# Mutating a minibinder against a bacterial pyrophosphokinase

The target is bacterial 2-amino-4-hydroxy-6-hydroxymethyldihydropteridine pyrophosphokinase.

Target sequence: MTQTYLLLGGNVGRREKYLEKARRAIAGWPKSRLQRFSSIRETAPAGGVSKRFFLNQAAALLTDLKPMALLIWAKKTELELGRRRRERWGPREIDIDILLYGDQTIDHPFLQIPHPRLPERPFIKPLLAEAGL

Starting minibinder, the first reference: MLSDEEKKKKIKAFKEFISYGLRVSAIKKGGPEAEGLTPEEAEKKAEKYRKRALRAFKILKDDDFDSFDDLADELQ

Modelled complex:
């Protein structure tokens, strides 16, 4: 199994509840075992145009899924949790970013590892340390 | 285990899933496909793409998936 690290982010509504739903979904991914996750950290909106805060949590995952299969499951989980159940105000958003996949470097149009946003988001390194990196 | 025809179908579904999934993410971040749209219009567009992506995922099937890993390798 390969040690991987994910970043979970939620930016609407009951943000902690959506992070919990994401963790439960990830725990059900095939060929995978969710190991450890960081504390939850609140950060200001990226880009400066939104006033919504984000909750962020790192997760350590052992997996036999190859990088693209892992990406498929991450995107499927985002899409399922981001579905609107009703025609109501406000988006429901959850982000699952693959930060690291073992010690591999991947430069594919669909997937870059280490994640290119790592150097731009200094709050991530402490969360990765809490997840066991 | 998969026939050539089944592999082609799964490769097409994989490309469709990832493409629409990435486009949903881009719209959410205010990318090019959201330009000139109200928040409501952008949300409707993202929902349309989400449905297309999830439909494509059903073709990929997650059971017994040595082939799923193989499909992922073919796209690298």
């Amino acid at each position: 199994m390969t040690q991987t690290y994910l970043l979970l982010g939620g930016n609407v509504g009951r943000r902690e509840k959506y992070l919990e739903k994401a963790r439960r979904a990830i725990a059900g991914w095939p060929k995978s075992r969710l190991q450890r996750f960081s504390s939850i950290r609140e950060t200001a909106p990226a880009g400066g145009v939104s006033k919504r805060f984000f909750l962020n949590q790192a997760a350590a995952l052992l997996t036999d899924l190859k990088p693209m299969a892992l990406l498929i499951w991450a995107k499927k989980t985002e899409l399922e949790l981001g579905r609107r159940r009703r025609e109501r105000w406000g988006p429901r958003e959850i982000d699952i970013d693959i930060l690291l996949y073992g010690d591999q470097t991947i430069d594919h149009p669909f997937l870059q590892i280490p994640h290119p946003r790592l150097p731009e988001r200094p709050f991530i390194k402490p969360l990765l340390a809490e997840a066991g990196l | 285990m998969l026939s050539d025809e089944e592999k082609k179908k799964k490769i097409k579904a994989f490309k469709e899933f990832i493409s629409y999934g990435l486009r949903v993410s881009a719209i959410k971040k205010g990318g090019p496909e959201a330009e000139g749209l109200t928040p409501e219009e952008a949300e409707k567009k993202a929902e349309k793409y989400r449905k297309r992506a999830l439909r494509a995922f059903k073709i990929l099937k997650d059971d017994d998936f040595d082939s799923f890993d193989d499909l992922a390798d073919e796209l690298q």

All structures and binding effects described here are computed predictions; none is measured.

## 1. F14N, R50Q, D62E and A72L

Is predicted binding worse or better with these four mutations?

Result: Neither; it is about unchanged, and the starting design remains the reference.

The binder's Phe14 rests against target Ile72, which the small, polar Asn14 hardly reaches. Gln50 trades arginine's hydrogen bond to the target's Leu79 backbone for one to Arg92, and Glu62 loses contact with target Trp73. Leu72, however, extends alanine's contact with target Met68 to Ala69 and Ile72. The binder shifts, and the gains and losses may cancel.

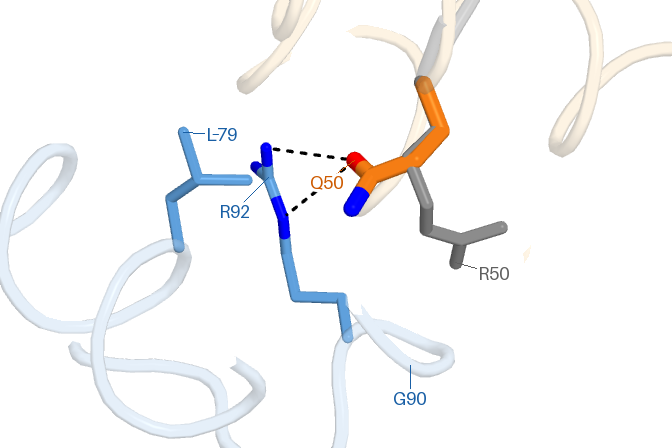
R50Q near target Leu79, Gly90 and Arg92, with the old side chain in gray overlaid on the new pose, the new one in orange and target residues in blue. Dashes in these pictures mark polar contacts in a single prediction; the text follows the consensus of the predictions, so the two can differ.

## 2. K61V, F65L, F68M and D70E

Is this set enhancing, neutral or detrimental for modelled affinity?

Result: Enhancing. All four mutations enter the reference.

In the binder's loop, Phe65 has no steady contact, whereas Leu65 settles against target Ala69, Ile72 and Trp73, a nonpolar patch suited to leucine. The binder's Met68 retains contact with target Ile72, Val61 grazes target Trp73, and Glu70 has no lasting partner. The loop's new packing plausibly helps, but this step isolates no single mutation.

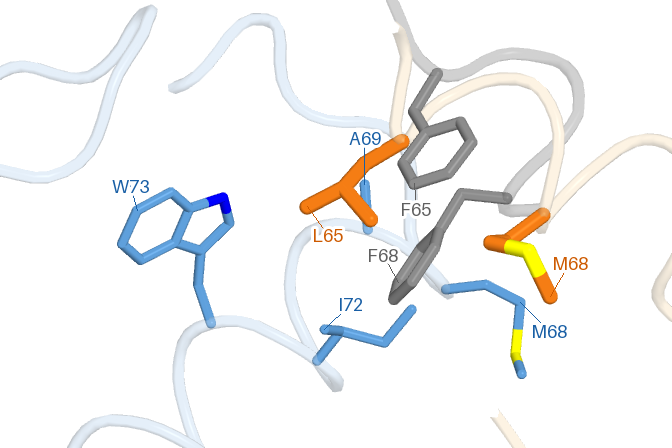
F65L and F68M beside target Met68, Ala69, Ile72 and Trp73.

## 3. F14L and V61Y

Would the binder be expected to bind better or worse after F14L and V61Y?

Result: Worse, so neither is kept.

On the binder's first helix, Phe14 spans target Met68, Ile72 and Phe110, while the smaller Leu14 reaches only Ile72. Tyr61 meets target Trp73 more fully than valine does, but this may not make up for the lost ring.

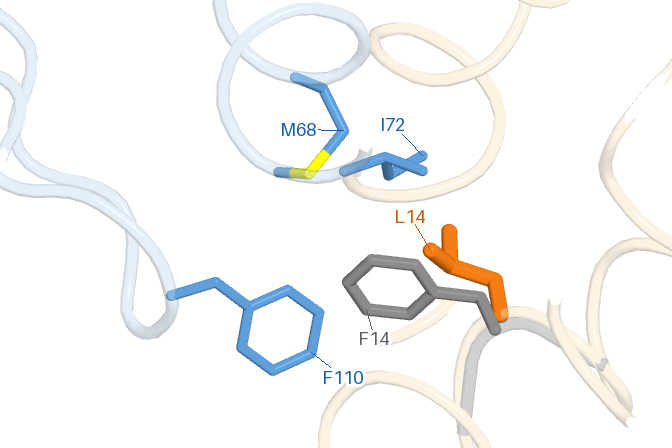
F14L with target Met68, Ile72 and Phe110.

## 4. L54W

Up, down or flat: where does L54W send predicted binding?

Result: Down, sharply. Leu54 stays.

Leu54, on the binder's second helix, lies against target Leu79. With tryptophan there, the binder cannot be placed reliably. Both side chains are hydrophobic, so the likely problem is the bulk of the double ring.

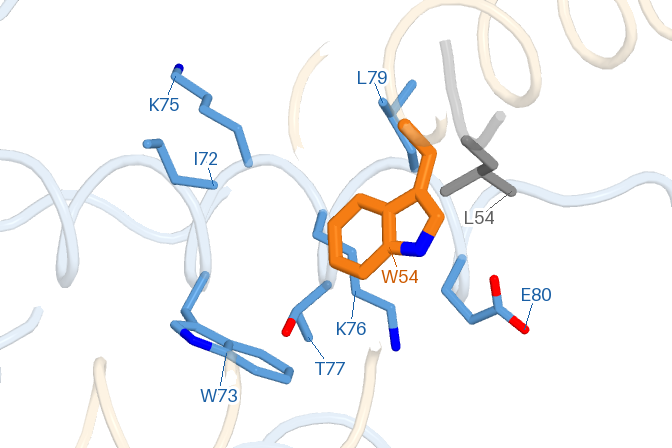
L54W overlaid on the reference pose, near target Lys76, Leu79 and Glu80.

## 5. D69N

What is the computed binding outcome of D69N?

Result: No meaningful shift. The reference keeps Asp69.

From the binder's third helix, Asp69 hydrogen-bonds to the backbone of target Met68 and Ala69. Neutral Asn69 bonds instead to the backbone of target Asp64 and Lys66. The binder moves, its Asp73 gaining a salt bridge to target Lys66 as its Leu65 leaves target Ile72 and Trp73, apparently an even trade.

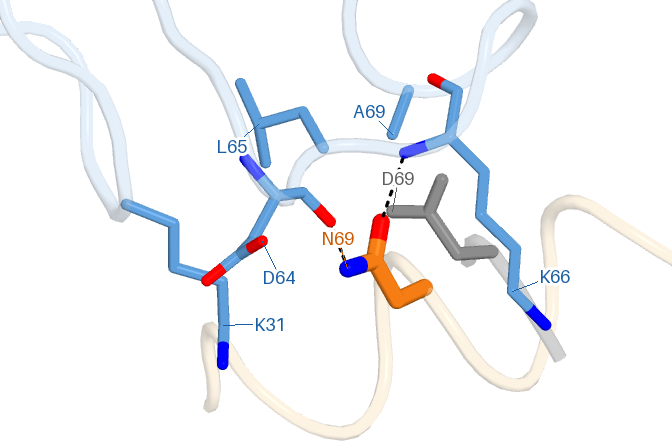
D69N among target Asp64, Leu65, Lys66 and Ala69.

## 6. E43W and V61L

Is modelled binding worse or better with E43W and V61L?

Result: Worse. Both are dropped.

The binder's Glu43 only brushes target Arg84; Trp43 bonds to that residue's backbone and lies against both it and Arg86. Leu61 makes fuller contact with target Trp73. Elsewhere, binder Phe14 loses target Met68, which may contribute, though the contacts do not clearly explain the decline.

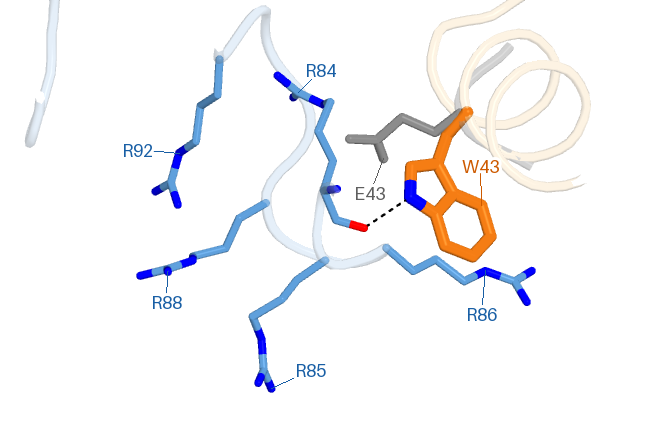
E43W near target Arg84, Arg85 and Arg86.

## 7. F14Y, F17Y, E47Q and L54I

Are these mutations enhancing, neutral or detrimental for predicted affinity?

Result: Strongly detrimental. The reference stands.

The binder's Phe14 and Phe17 share target Ile72, Leu54 touches target Leu79, and Glu47 skims target Arg83. The variant has no dependable binding position. Burying tyrosine hydroxyls could be costly, as could isoleucine's branching in a helix, but the causes cannot be separated.

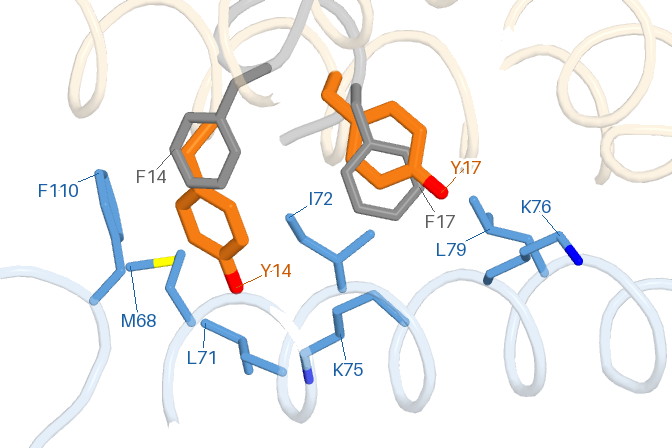
F14Y and F17Y with target Met68, Ile72, Lys75, Lys76 and Phe110.

## 8. F57R

Would the binder bind better or worse after F57R?

Result: Much worse, by prediction. Phe57 is retained.

Phe57, on the binder's second helix, nestles against target Ile72, Trp73 and Lys76. Arg57 touches target Leu79 instead, the binder shifts, and its Phe14 separates from target Phe110. A positive charge probably fits poorly on a hydrophobic patch bordered by lysine.

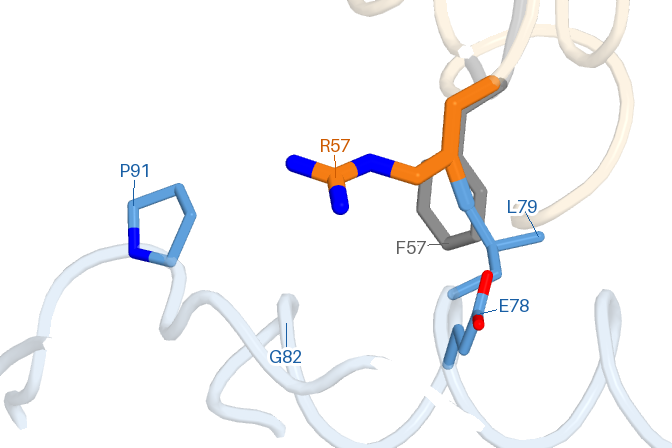
F57R near target Glu78, Leu79, Gly82 and Pro91.

## 9. D69L

Does computed binding go up, go down or stay flat with D69L?

Result: Down, by a wide margin. The mutation is discarded.

Leucine's side chain cannot make the hydrogen bonds that binder Asp69 forms with the backbone of target Met68 and Ala69, and no convincing complex emerges. Since asparagine is tolerated, the position seems to need hydrogen bonding more than charge.

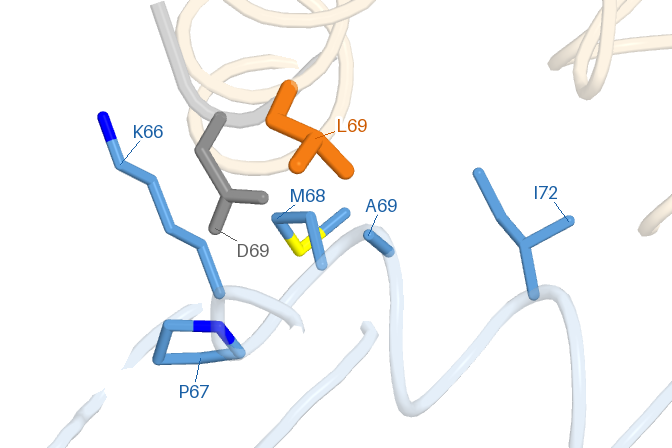
D69L overlaid on the reference pose, beside target Lys66, Pro67, Met68 and Ala69.

## 10. F14Y, R50K, M68Y and L75D

What is the predicted binding outcome of this combination?

Result: A large reduction. Nothing carries forward.

In the reference, binder Phe14 and Met68 touch target Ile72, Arg50 bonds to the backbone of target Leu79 and Gly82, and Leu75 lightly meets target Phe110. The variant's placement is too uncertain to read contacts from. Added polarity near hydrophobic surfaces may hurt, though F14Y, as in step 7, cannot be blamed alone.

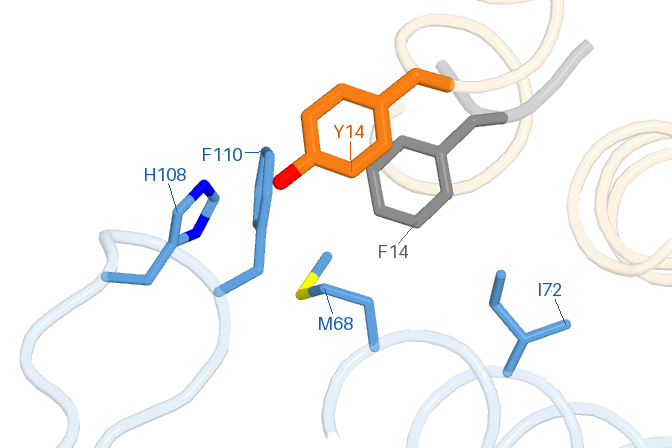
F14Y overlaid on the reference pose, with target Met68, Ile72, His108 and Phe110.

## 11. I18R

Is binding expected to be worse or better with I18R?

Result: Better. Arg18 joins the reference.

On the binder's first helix, isoleucine and arginine both lie against target Phe110. Arginine's long stem and flat charged tip can suit an aromatic ring. The binder's far end also adjusts: Leu75 gains target Phe110, while Ala72 swaps a hydrogen bond to target His108 for packing. Either effect could contribute.

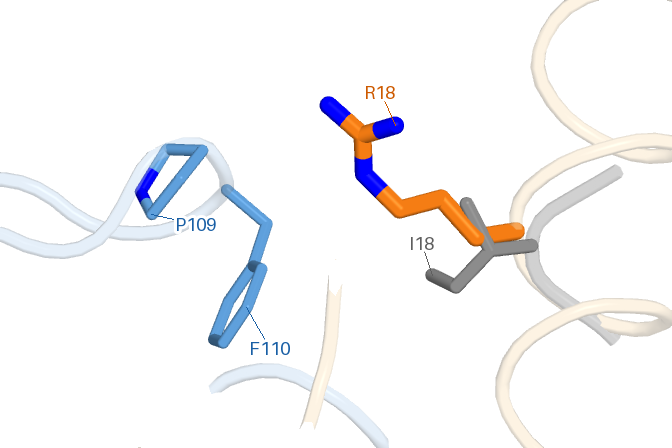
I18R beside target Pro109 and Phe110.

## 12. F17L and L22D

Is this pair enhancing, neutral or detrimental for computed affinity?

Result: Detrimental. The pair is set aside.

The binder's Phe17 covers target Ile72, Lys75, Lys76 and Leu79, but Leu17 holds only Ile72. Binder position 22 has no stable contact as leucine or aspartate, making the reduced coverage at 17 the likelier cause.

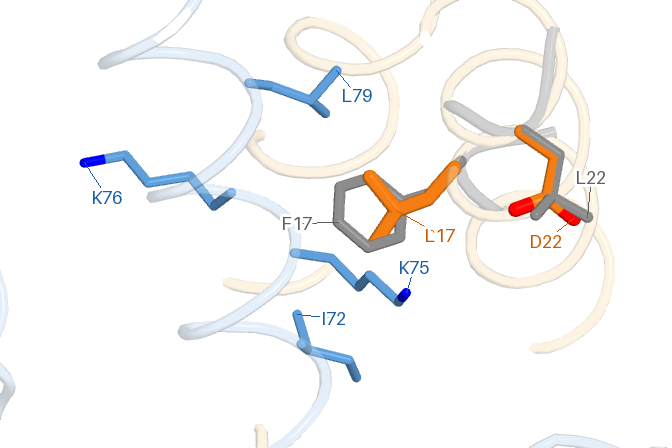
F17L and L22D, with target Ile72, Lys75, Lys76 and Leu79.

## 13. F17L

Would the binder bind better or worse after F17L alone?

Result: Far worse, in the prediction. Phe17 stays.

Without this ring, the binder finds no reliable position. Its broad face probably matters for covering target Ile72, Leu79 and the carbon stems of Lys75 and Lys76. The milder loss in step 12 suggests that L22D softens the damage, for reasons the contacts do not reveal.

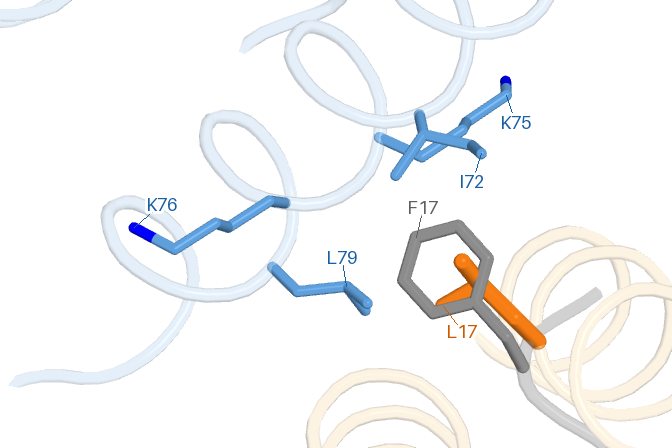
F17L facing target Ile72, Lys75, Lys76 and Leu79.

## 14. L65E

Up, down or flat: how does L65E affect modelled binding?

Result: Down, steeply. The reference is unchanged.

The binder's Leu65 sits on target Ala69, Ile72 and Trp73, and the glutamate variant yields no trustworthy complex. A carboxylate there would presumably have to shed water without gaining a charged partner.

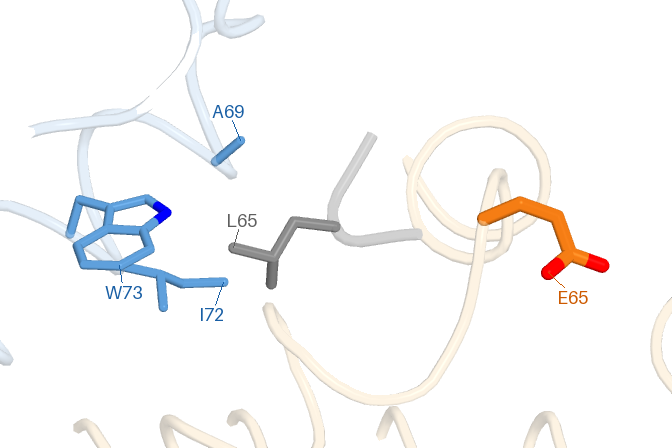
L65E overlaid on the reference pose, near target Ala69, Ile72 and Trp73.

## 15. L22D and K44E

What is the expected binding outcome of L22D with K44E?

Result: An improvement. Both enter the reference.

Neither binder position, on the first and second helices respectively, steadily touches the target before or after. Elsewhere, binder Leu65 moves from target Ala69 and Ile72 to Pro30 and the target's own Leu65, and binder Arg18 approaches the like-charged target Lys75. These contacts do not explain the gain. A more negative binder may suit this lysine- and arginine-rich surface.

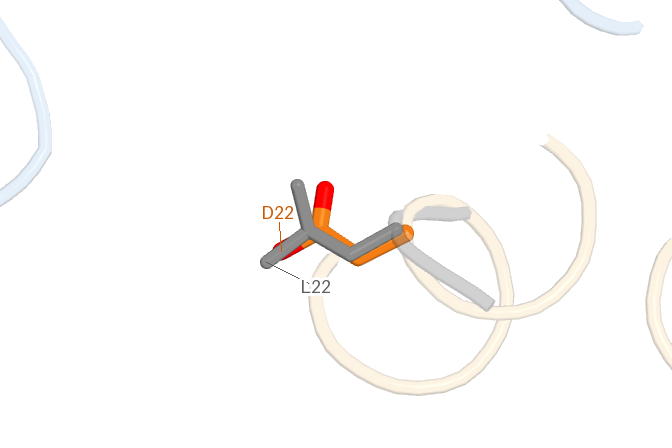
L22D, with no target residue close enough to draw.

## 16. F57L and D69I

Is predicted binding worse or better with F57L and D69I?

Result: Much worse. Neither is adopted.

The binder takes a different pose. Its Leu57 scarcely reaches target Ile72, where phenylalanine also covers Trp73 and Lys76. Ile69 gives up aspartate's backbone hydrogen bonds and lands on target Trp73. Both positions are sensitive when mutated alone, so either could be responsible.

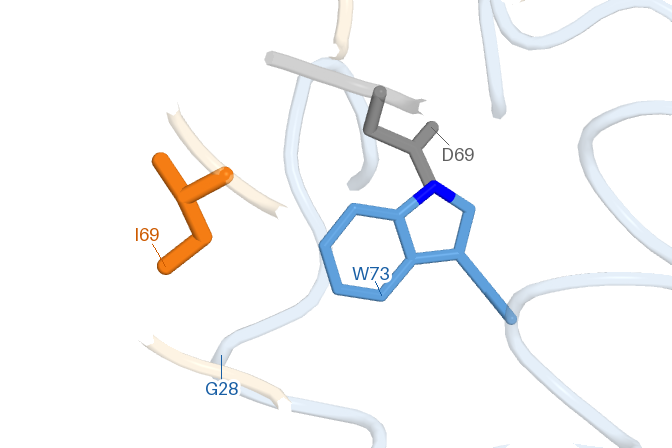
D69I near target Gly28 and Trp73.

## 17. K28R and A72M

Are K28R and A72M enhancing, neutral or detrimental for modelled affinity?

Result: Severely detrimental. The reference holds.

The binder's Lys28 bonds to the backbone of target Gly82 and Arg92, and its Ala72 backbone bonds to target His108. The variant sits differently, with Arg28 lacking a steady partner and Met72 against target Ala69. Charge is conserved, so size or shape at either site is the probable obstacle.

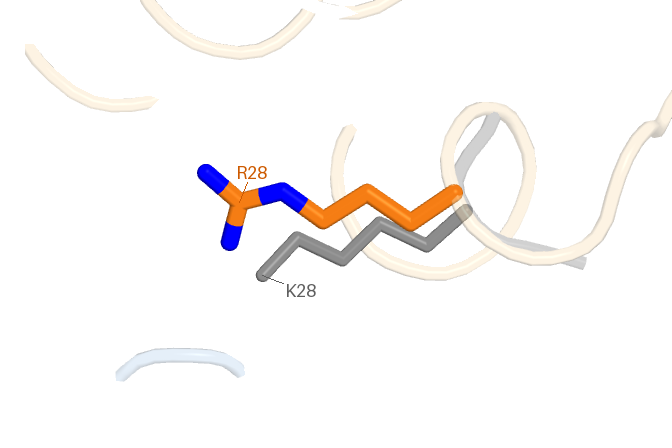
K28R, with no target residue near enough to show.

## 18. K29Y, E43R, E47K and R50Y

Would the binder be expected to bind better or worse after these mutations?

Result: Worse. All four are left behind.

The binder's Tyr29 gains target Pro91 and a bond to the Arg92 backbone, Arg43 meets target Trp89, and Tyr50 preserves contact with target Leu79 and Arg83. Lys47 has no steady partner, and binder Leu54 loses target Leu79 and Glu80. That loss, or added positive charge near the target's arginines, may outweigh the gains.

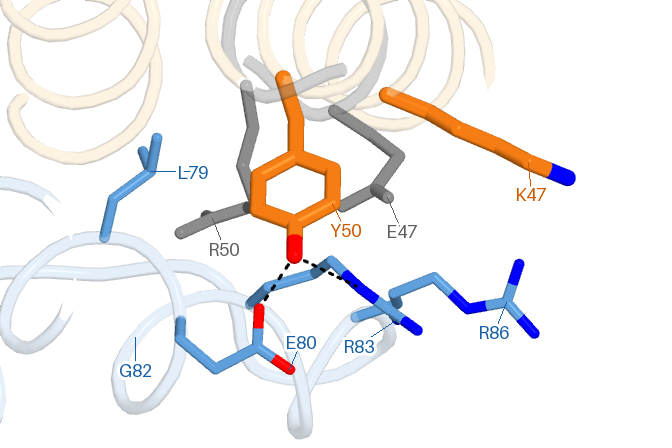
R50Y and E47K with target Leu79, Glu80, Arg83 and Arg86.

## 19. F17L and L65I

Is computed binding up, down or flat with F17L and L65I?

Result: Down, substantially. Neither is kept.

The binder's Leu17 retains target Ile72 and Lys75 but loses Lys76. Ile65 moves from target Pro30 and Leu65 to Ala69 and Ile72, while neighboring binder Asp66 loses its bond to the target's Lys66 backbone. Step 13 makes F17L the main suspect; the effect of L65I is unresolved.

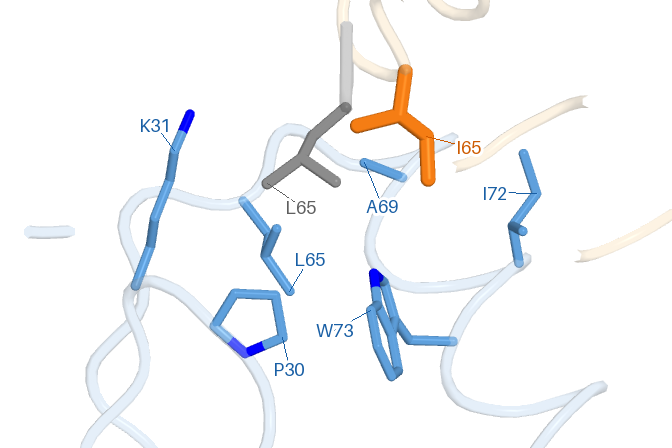
L65I among target Pro30, Leu65, Ala69 and Ile72.

## What this target wants from a binder

The best design comes from step 15 and is predicted to bind far better than the start. It carries I18R, L22D, K44E, K61V, F65L, F68M and D70E.

Final sequence: MLSDEEKKKKIKAFKEFRSYGDRVSAIKKGGPEAEGLTPEEAEEKAEKYRKRALRAFKILVDDDLDSMDELADELQ

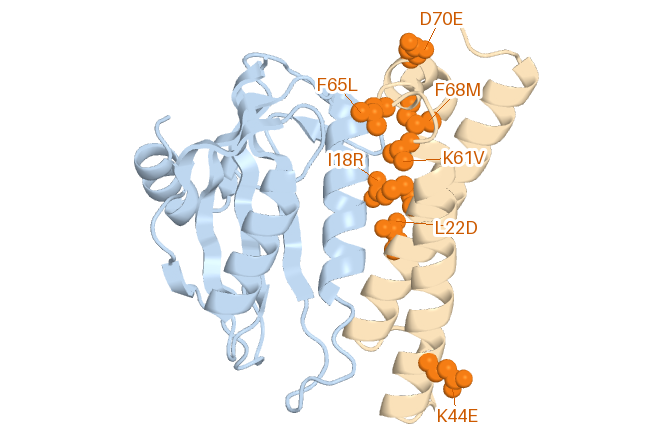
The final complex, with the target pale blue, the binder pale orange and side chains that differ from the start as orange spheres.

The predictions favor a hydrophobic center around target Ile72, built from binder Phe14, Phe17 and Phe57 with support from Leu60 and Met68. Single mutations back phenylalanine at 17 and 57; the evidence at 14 comes only from combinations. Nearby, moderately sized nonpolar side chains appear to suit binder positions 54, 61 and 65, and arginine is preferred over isoleucine at 18, against target Phe110.

Around that center, they favor hydrogen bonds to the target's backbone, from aspartate or asparagine at binder position 69 and probably lysine at 28. Acidic residues at 22 and 44 are favored as a pair, despite lacking steady contacts.

The predictions argue against leucine at binder position 17, tryptophan at 54, arginine at 57, glutamate at 65 and nonpolar side chains at 69. They also suggest caution about adding contacts at the rim when the central packing loosens in exchange.